User: The target is a Rieske (2Fe-2S) protein from Gemmatimonadaceae: MHRATRRADGTAKYPIPAVDGATIDADNEVILVRTGGKVMAFALSCPHQRAMLKIKGGDTAFLCPKHKSEYRIDGEYIRGRATRSMDRRAITKDGRELVVDVDSVIQSDEDAAGWAAASVSV

The starting binder is this nanobody, numbered sequentially along its chain: QVQLVESGGGLVQPGGSLRLSCAASGSTLRFFIVGWYRQAPGEQRESVASMDSDGDTDYADSVKGRFTISRDNAKNTVALQMNSLKPEDTAVYYCHAIELGVDTFDDYWGQGTQVTVSS

Predicted complex (target, then binder):
């Protein structure tokens, strides 16, 4: 069971994942991904029409089931009707924990630099 | 484990037609998102046509009006009718099926069938 406690300031705290992969926190609408020595947080909804994203078995890709938009595990757009990569949420490291602003949305086509920087090294 | 086998590829002249078929075994495709992708040498694989379990379709702009995807749940098959073929349609065509879970998906690919449009 993976569930972060939502804090009063609009943040959620997560342990640093021990291995690469993805975890969905549906209550906070966060997808937490460790890959390539980094952790990122994504909005659970697809940039196109806001359908809830699905993760491929083995944690290797994301799919929007509405129009088959596909994304890499790091959130980068591959193909489909979406016009941008998966939306990221702001994330920082606080000691041995990750802090995600669960109300934040960073869009790759509005703020490419902020999107690329929205990760923490682990 | 779902297995997909394509058939119906071949050589055809520009302006001609082909019908691709994909037979599935191991599970019914009734609730899957089904579709066709194609890949030409040196290019990325691209979606050509898809159909969800409700029958809603989506097509690449380059094939709209020329290609039609269909599904036969009783035979557990997916088809692609390709009309008014152009040399640019030359590619290996792959049957693709997506099984949706609550939070997850799995997908399955056929081995591909070659379509060549040439004089």
């Amino acid at each position: 069971m993976h569930r972060a406690t939502r804090r009063a300031d609009g943040t959620a705290k997560y342990p640093i994942p021990a291995v690469d992969g993805a975890t969905i926190d549906a209550d906070n609408e966060v997808i937490l991904v460790r890959t390539g020595g980094k952790v990122m947080a994504f909005a659970l909804s697809c940039p196109h029409q806001r359908a809830m994203l699905k993760i491929k078995g083995g944690d290797t890709a994301f799919l929007c089931p509405k129009h088959k938009s596909e994304y890499r595990i790091d959130g980068e757009y591959i193909r489909g009707r979406a016009t941008r990569s998966m939306d990221r949420r702001a994330i920082t490291k606080d000691g041995r924990e990750l802090v995600v602003d669960v109300d934040s949305v960073i869009q790759s086509d509005e703020d490419a630099a902020g999107w690329a920087a929205a990760s923490v090294s682990v | 484990q779902v297995q997909l086998v394509e058939s119906g590829g071949g050589l055809v002249q520009p302006g001609g037609s082909l019908r691709l078929s994909c037979a599935a075994s191991g599970s019914t495709l009734r609730f899957f998102i089904v579709g066709w992708y194609r890949q030409a040498p040196g290019e990325q694989r691209e979606s050509v046509a898809s159909m969800d379990s409700d029958g809603d379709t989506d097509y690449a702009d380059s094939v709209k009006g020329r290609f039609t995807i269909s599904r036969d749940n009783a035979k557990n098959t997916v088809a692609l009718q390709m009309n008014s073929l152009k040399p640019e349609d030359t590619a290996v065509y792959y049957c693709h099926a997506i099984e949706l879970g609550v939070d997850t998906f799995d997908d399955y690919w056929g081995q591909g069938t070659q379509v060549t449009v040439s004089s």

Reply: All the structures and binding outcomes that follow are computational predictions, and none has been measured.

User: The first mutant is V102D, in the binder's CDR3, where V102 makes a backbone hydrogen bond to the target's K54. What's the predicted verdict on binding?

Reply: No real change is predicted, so the starting design remains the reference. D102 makes the same bond. A main-chain contact probably depends little on the side chain, and the new negative charge brings no evident benefit.

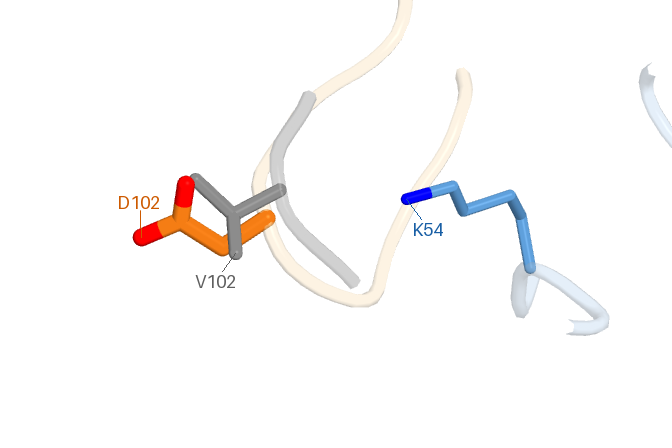
V102D beside the target's K54, with the old side chain in gray, the new one in orange and target residues in blue. These views use one predicted model apiece and draw its polar contacts as dashes; the discussion ignores those that don't recur across predictions.

User: In CDR3, L100 rests against the target's P65, V102 bonds to its K54, and T104 only grazes its K54 and I55. Is binding impaired by L100M/V102E/T104S?

Reply: Yes, the prediction is impaired binding, and the reference stays. The mutant has no reliable docked arrangement, so its contacts are unknown. Flexible methionine might fit the proline less well than leucine, but the three mutations cannot be judged separately.

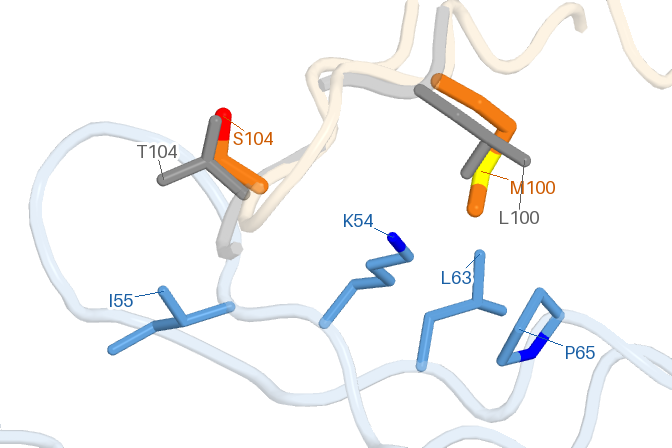
L100M and T104S with the target's K54, I55, L63 and P65.

User: The binder's D103 touches the target's I24 and pairs backbone to backbone with its I55. Could D103G cost the binder some grip?

Reply: Yes, the modelled grip loosens, and the mutation is dropped. No convincing complex emerges. Glycine has no side chain to meet I24, and its flexibility probably makes it harder to hold CDR3 in register with the target's strand.

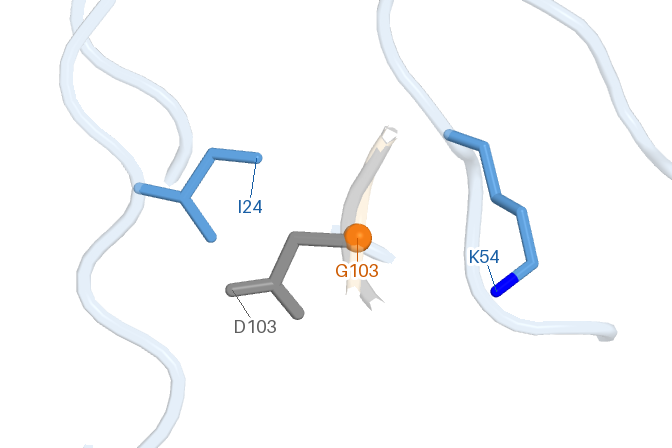
D103G with the target's I24 and K54.

User: I33 in CDR1 lies against the target's P65 and K68, D58 in CDR2 forms a salt bridge with its R81, and T104 brushes its K54 and I55. Would I33M/D58Y/T104F be a stronger or a weaker candidate?

Reply: Weaker, by prediction, so the reference holds. The binder's placement becomes uncertain. Tyrosine cannot supply the charge that pairs with R81, which is one plausible cause, though the changes at 33 and 104 could matter as much.

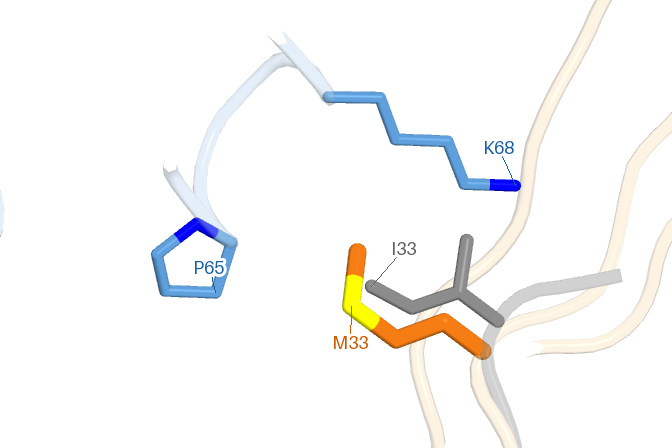
I33M with the target's P65 and K68.

User: I98 in CDR3 sits against the target's L63 and K68. Is I98V deleterious to binding?

Reply: No, it is predicted to be neutral and is not carried forward. The shorter valine hardly reaches either residue, while the binder's H96 gains a hydrogen bond to K68. That bond may offset the lost packing.

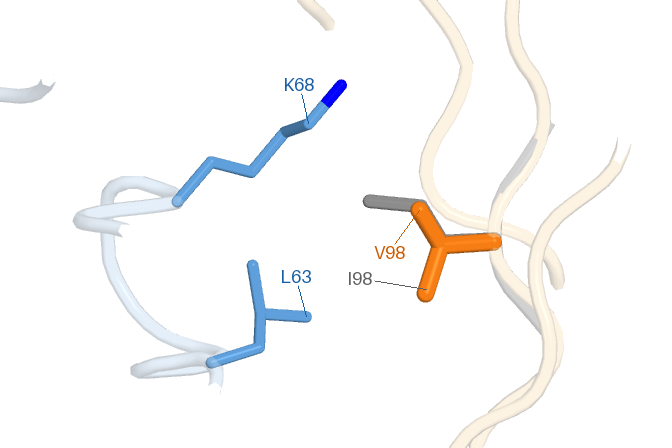
I98V with the target's L63 and K68.

User: Take the same isoleucine, against the target's L63 and K68, and rate I98L: helps, hurts, or neutral?

Reply: It helps in the predictions, and I98L becomes the reference. L98 keeps the contact with L63 but not K68, which the binder's framework residue S47 now meets. The binder's I33 also leaves the target's P65. Leucine branches farther from the backbone than isoleucine or valine, which may let this surface settle better, but the contacts alone don't explain the gain.

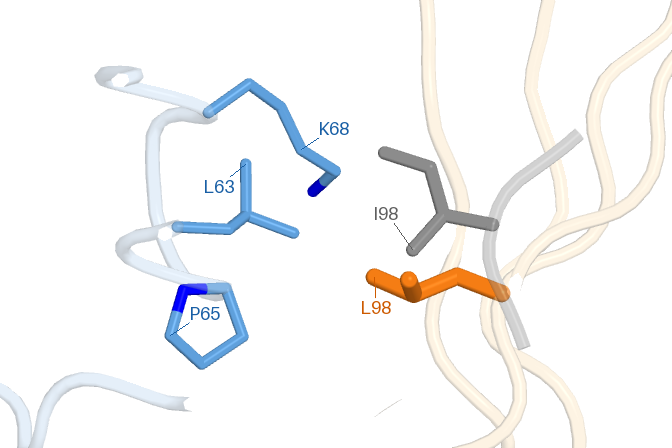
I98L with the target's L63, P65 and K68.

User: F105 in CDR3 lies across the target's K54, I55, K56 and L63, and its backbone bonds to those of I55 and G57. What's the verdict on F105Q?

Reply: Strongly unfavorable, with much weaker predicted binding, so I98L stays the reference. The mutant cannot be placed with confidence. L63 and the hydrocarbon stems of the two lysines offer a greasy surface, which a polar amide probably covers poorly.

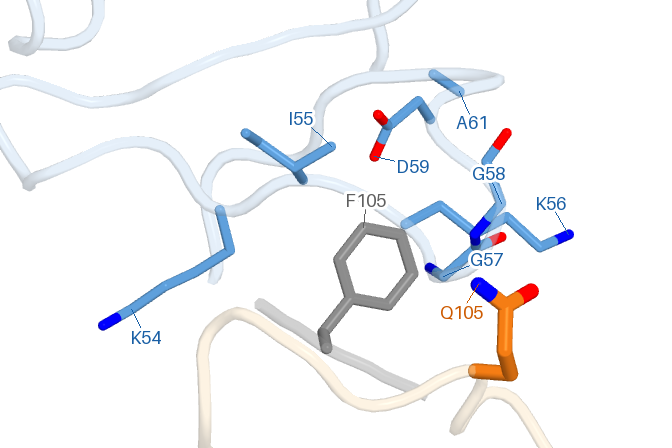
F105Q laid onto the earlier design's pose, with the target's K54, I55, K56 and G57 among the residues shown.

User: That phenylalanine touches the target's K54 and K56, both positively charged. Is binding impaired by F105E?

Reply: Yes, severely in the model, and the reference is unchanged. Again there is no trustworthy complex. Lysine carries its charge at the tip of a long nonpolar chain, and this position likely needs to cover those chains and L63. Burying a carboxylate there would be costly.

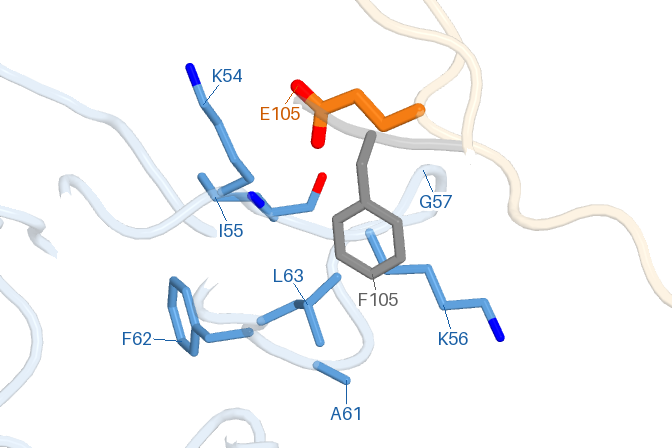
F105E laid onto the earlier design's pose, near the target's K54, I55, K56 and L63.

User: In the reference, the binder's L100 nestles against the target's K54 and P65. Could L100F cost some grip?

Reply: Yes, the predicted grip loosens greatly, so leucine stays. No dependable binding mode is found. Phenylalanine is also hydrophobic, which suggests a problem of shape, with the rigid ring perhaps too bulky for this spot.

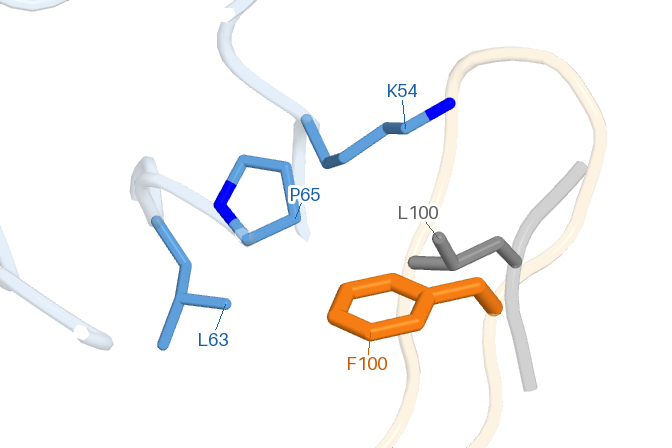
L100F with the target's K54, L63 and P65.

User: In CDR3, D103 meets the target's I24 and I55, T104 skims its K54 and I55, and F105 covers its K54 to K56 and L63. Would D103M/T104M/F105Y be a stronger or a weaker candidate?

Reply: Neither; it is computed to be about equivalent, and the reference stays. M103 keeps the I24 contact and the backbone pairing, and M104 now leans on I55. Y105 retains the phenylalanine's contacts and adds the target's F62. Aspartate therefore seems dispensable at 103 and tyrosine tolerable at 105, though individual effects could cancel.

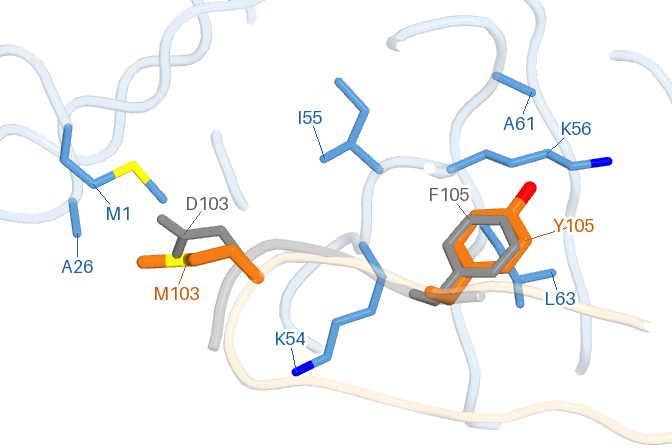
F105Y and D103M, with the target's K54, I55, K56 and L63 among the residues shown.

User: D107 in CDR3 forms a salt bridge with the target's K56. Is D107E deleterious?

Reply: No, it comes out neutral in the prediction and is not adopted here. E107 keeps the bridge, and the binder's L98 picks up a contact with the target's K68. In this setting either acid appears able to reach K56.

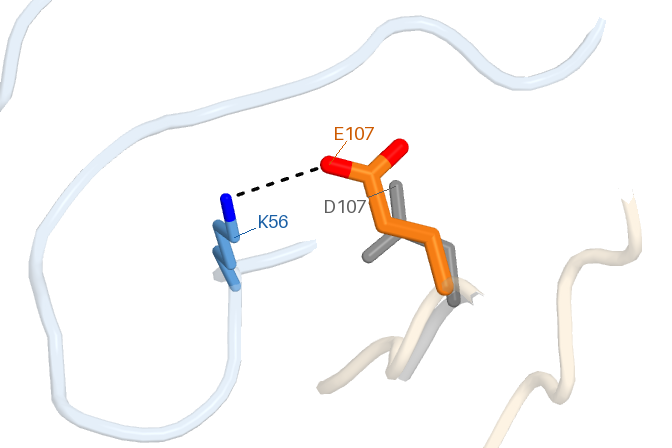
D107E with the target's K56.

User: Back to the binder's F105, lying on the target's K54, I55, K56 and L63. Rate F105L: helps, hurts, or neutral?

Reply: It is predicted to help, making I98L/F105L the reference. L105 no longer rests on I55, but it still touches K54, K56 and L63 and keeps both backbone bonds. The binder's L98 gains the target's K68, while L100 loses P65. Leucine preserves the nonpolar character that glutamine and glutamate lack, and may fit more comfortably than a ring.

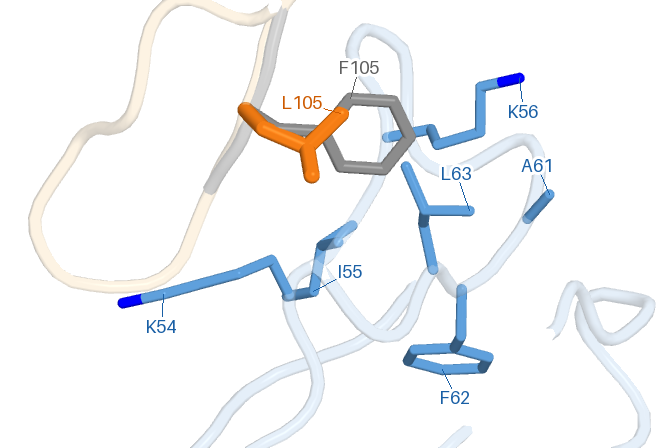
F105L with the target's K54, I55, K56, A61, F62 and L63.

User: Now L98 touches the target's L63 and K68, G101 in CDR3 makes a backbone hydrogen bond to its K54, and L105 covers its K54, K56 and L63. What's the verdict on L98I/G101D/L105F?

Reply: Very unfavorable: predicted binding is far weaker, and the reference stands. All three positions keep their contacts, and F105 adds I55 and F62. In the binder, S47 loses the target's K68, S50 trades a hydrogen bond to K68 for simple contact, I33 gains K68, and Y37 bonds to the target's E70. The contacts don't account for so large a drop. Undoing both favorable leucines probably contributes, leaving the share of G101D unclear.

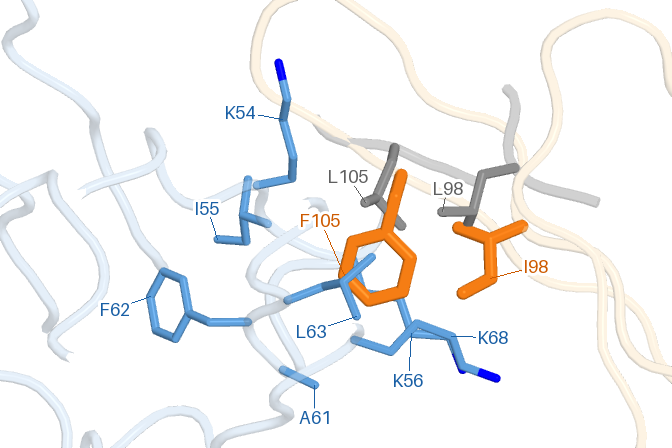
L105F and L98I, with the target's K54, K56, L63 and K68 among the residues shown.

User: With leucine at 105, the binder's D107 still bridges to the target's K56. Is binding impaired by D107E in this background?

Reply: Not at all; it is predicted to be enhanced, and I98L/F105L/D107E becomes the reference. E107 keeps the salt bridge and also lies along K56, while the binder's R45 is no longer near the like-charged R79 of the target. The same mutation was neutral alongside F105. Since residues 105 and 107 both meet K56, the smaller leucine may let glutamate use its extra length.

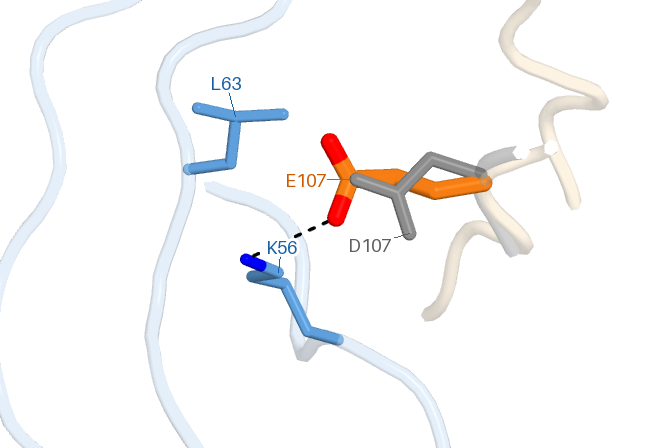
D107E with the target's K56 and L63.

User: The binder's L105 sits on the target's K54, K56 and L63, with backbone bonds to I55 and G57. Could L105D cost some grip?

Reply: Yes, a great deal of the modelled grip is lost, so L105 stays. The docking is no longer credible. Aspartate resembles leucine in outline but is charged, and together with glutamine and glutamate it suggests that this site needs a hydrophobic side chain.

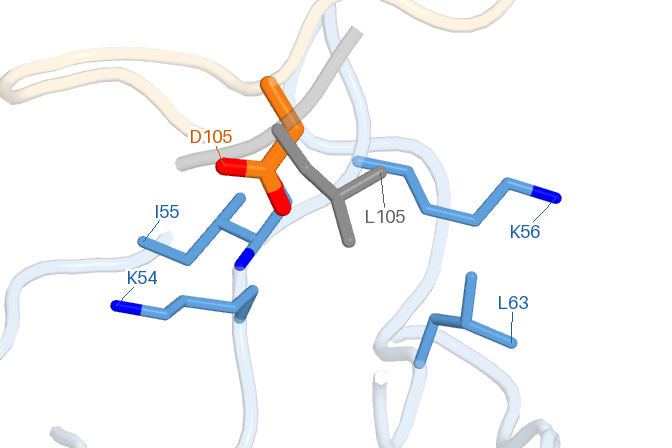
L105D laid onto the earlier design's pose, with the target's K54, I55, K56 and L63.

User: S50 in CDR2 hydrogen-bonds to the target's K68. Would S50G be a stronger or a weaker candidate?

Reply: Weaker, the prediction suggests, and serine is retained. G50 makes no lasting contact with the target. Losing the hydroxyl likely deprives K68 of a polar partner, and glycine may also loosen the binder's local structure.

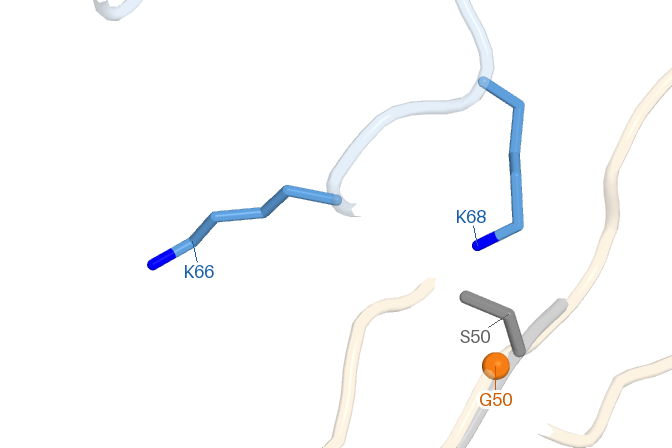
S50G with the target's K66 and K68.

User: In the reference, I33 touches the target's P65, L98 meets its L63, P65 and K68, and G101 bonds to its K54. Is I33V/L98I/G101S deleterious?

Reply: No, it is computed as neutral, and the reference is kept. V33 only brushes P65 and K68, I98 retains just K68, and S101 preserves the backbone bond. Meanwhile the binder's L100 gains K54 and P65, which may compensate. Leucine's earlier advantage at 98 could be masked by the other mutations or depend on the background.

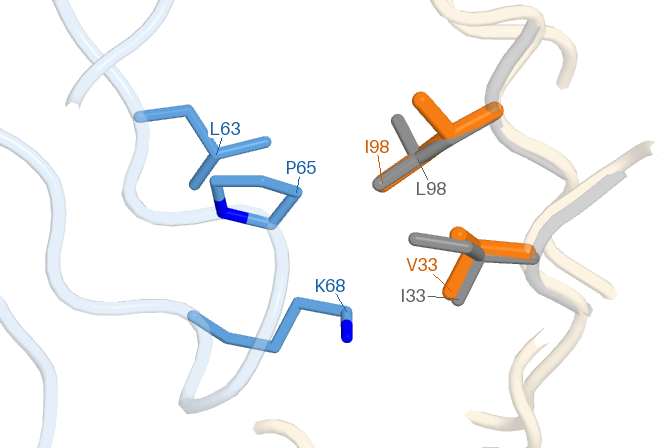
L98I and I33V with the target's L63, P65 and K68.

User: F32 in CDR1 has no consistent contact with the target, I33 touches its P65, and G101 bonds to its K54. Rate F32D/I33V/G101E: helps, hurts, or neutral?

Reply: Predicted binding is helped, and this mutant becomes the reference. D32 also stays off the target, V33 lightly touches P65 and K68, and E101 keeps the backbone bond. The binder's L100 gains P65, while L98 loses K68. Two added acids may suit this lysine-rich face, but neither forms a salt bridge, and no single mutation can be credited.

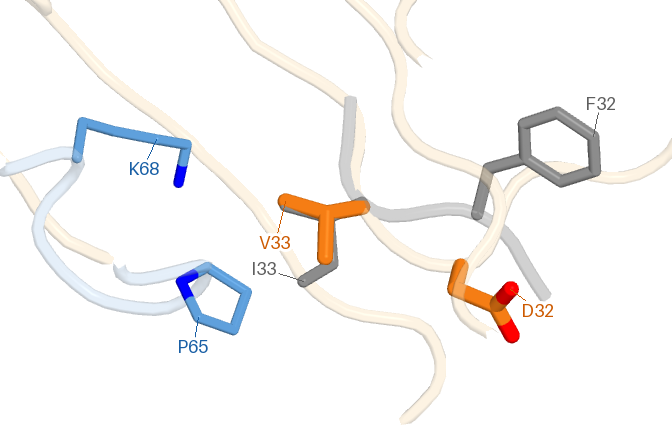
I33V and F32D with the target's P65 and K68.

User: Which design is best overall?

Reply: The one carrying F32D/I33V/I98L/G101E/F105L/D107E. It has a confidently modelled interface and is predicted to bind far better than the start.

Its sequence is: QVQLVESGGGLVQPGGSLRLSCAASGSTLRFDVVGWYRQAPGEQRESVASMDSDGDTDYADSVKGRFTISRDNAKNTVALQMNSLKPEDTAVYYCHALELEVDTLDEYWGQGTQVTVSS

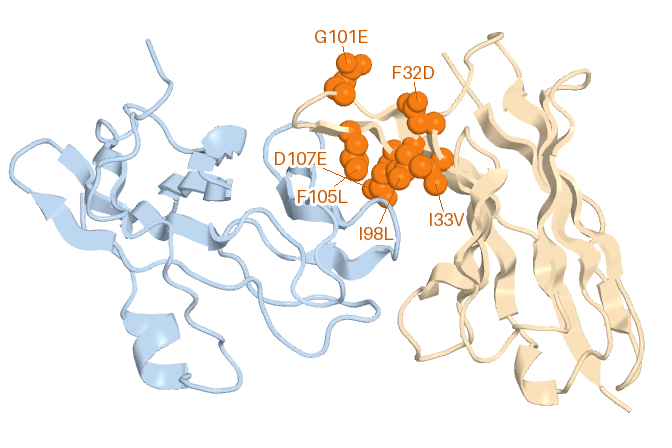
The whole final complex, with the target in pale blue, the binder in pale orange and the side chains that differ from the start as orange spheres.

User: What does this target want from a binder?

Reply: The predictions favor a CDR3 that runs along the target's K54 to G57, held by backbone bonds from binder positions 101, 102, 103 and 105. Side chains at 101 to 103 have some latitude, although glycine at 103 is disfavored.

They also favor moderately sized hydrophobic residues over the target's L63, P65 and neighboring lysine stems. Leucine does best at binder position 105, where aromatic rings are tolerated but glutamine, glutamate and aspartate are strongly disfavored. Leucine is also the preferred choice at 98 and 100, and phenylalanine at 100 is one to avoid.

Around that core, the models favor polar partners for the target's basic residues. The binder's E107 pairs with K56, with an advantage seen alongside L105, and its S50 bonds to K68, where glycine is a poor substitute. Y37 and S47 also contact K68, and D58 and Y59 hold R81, though none of these four is tested alone. Negative charge appears welcome at the edges of this site, provided the patch under position 105 stays covered by a nonpolar side chain.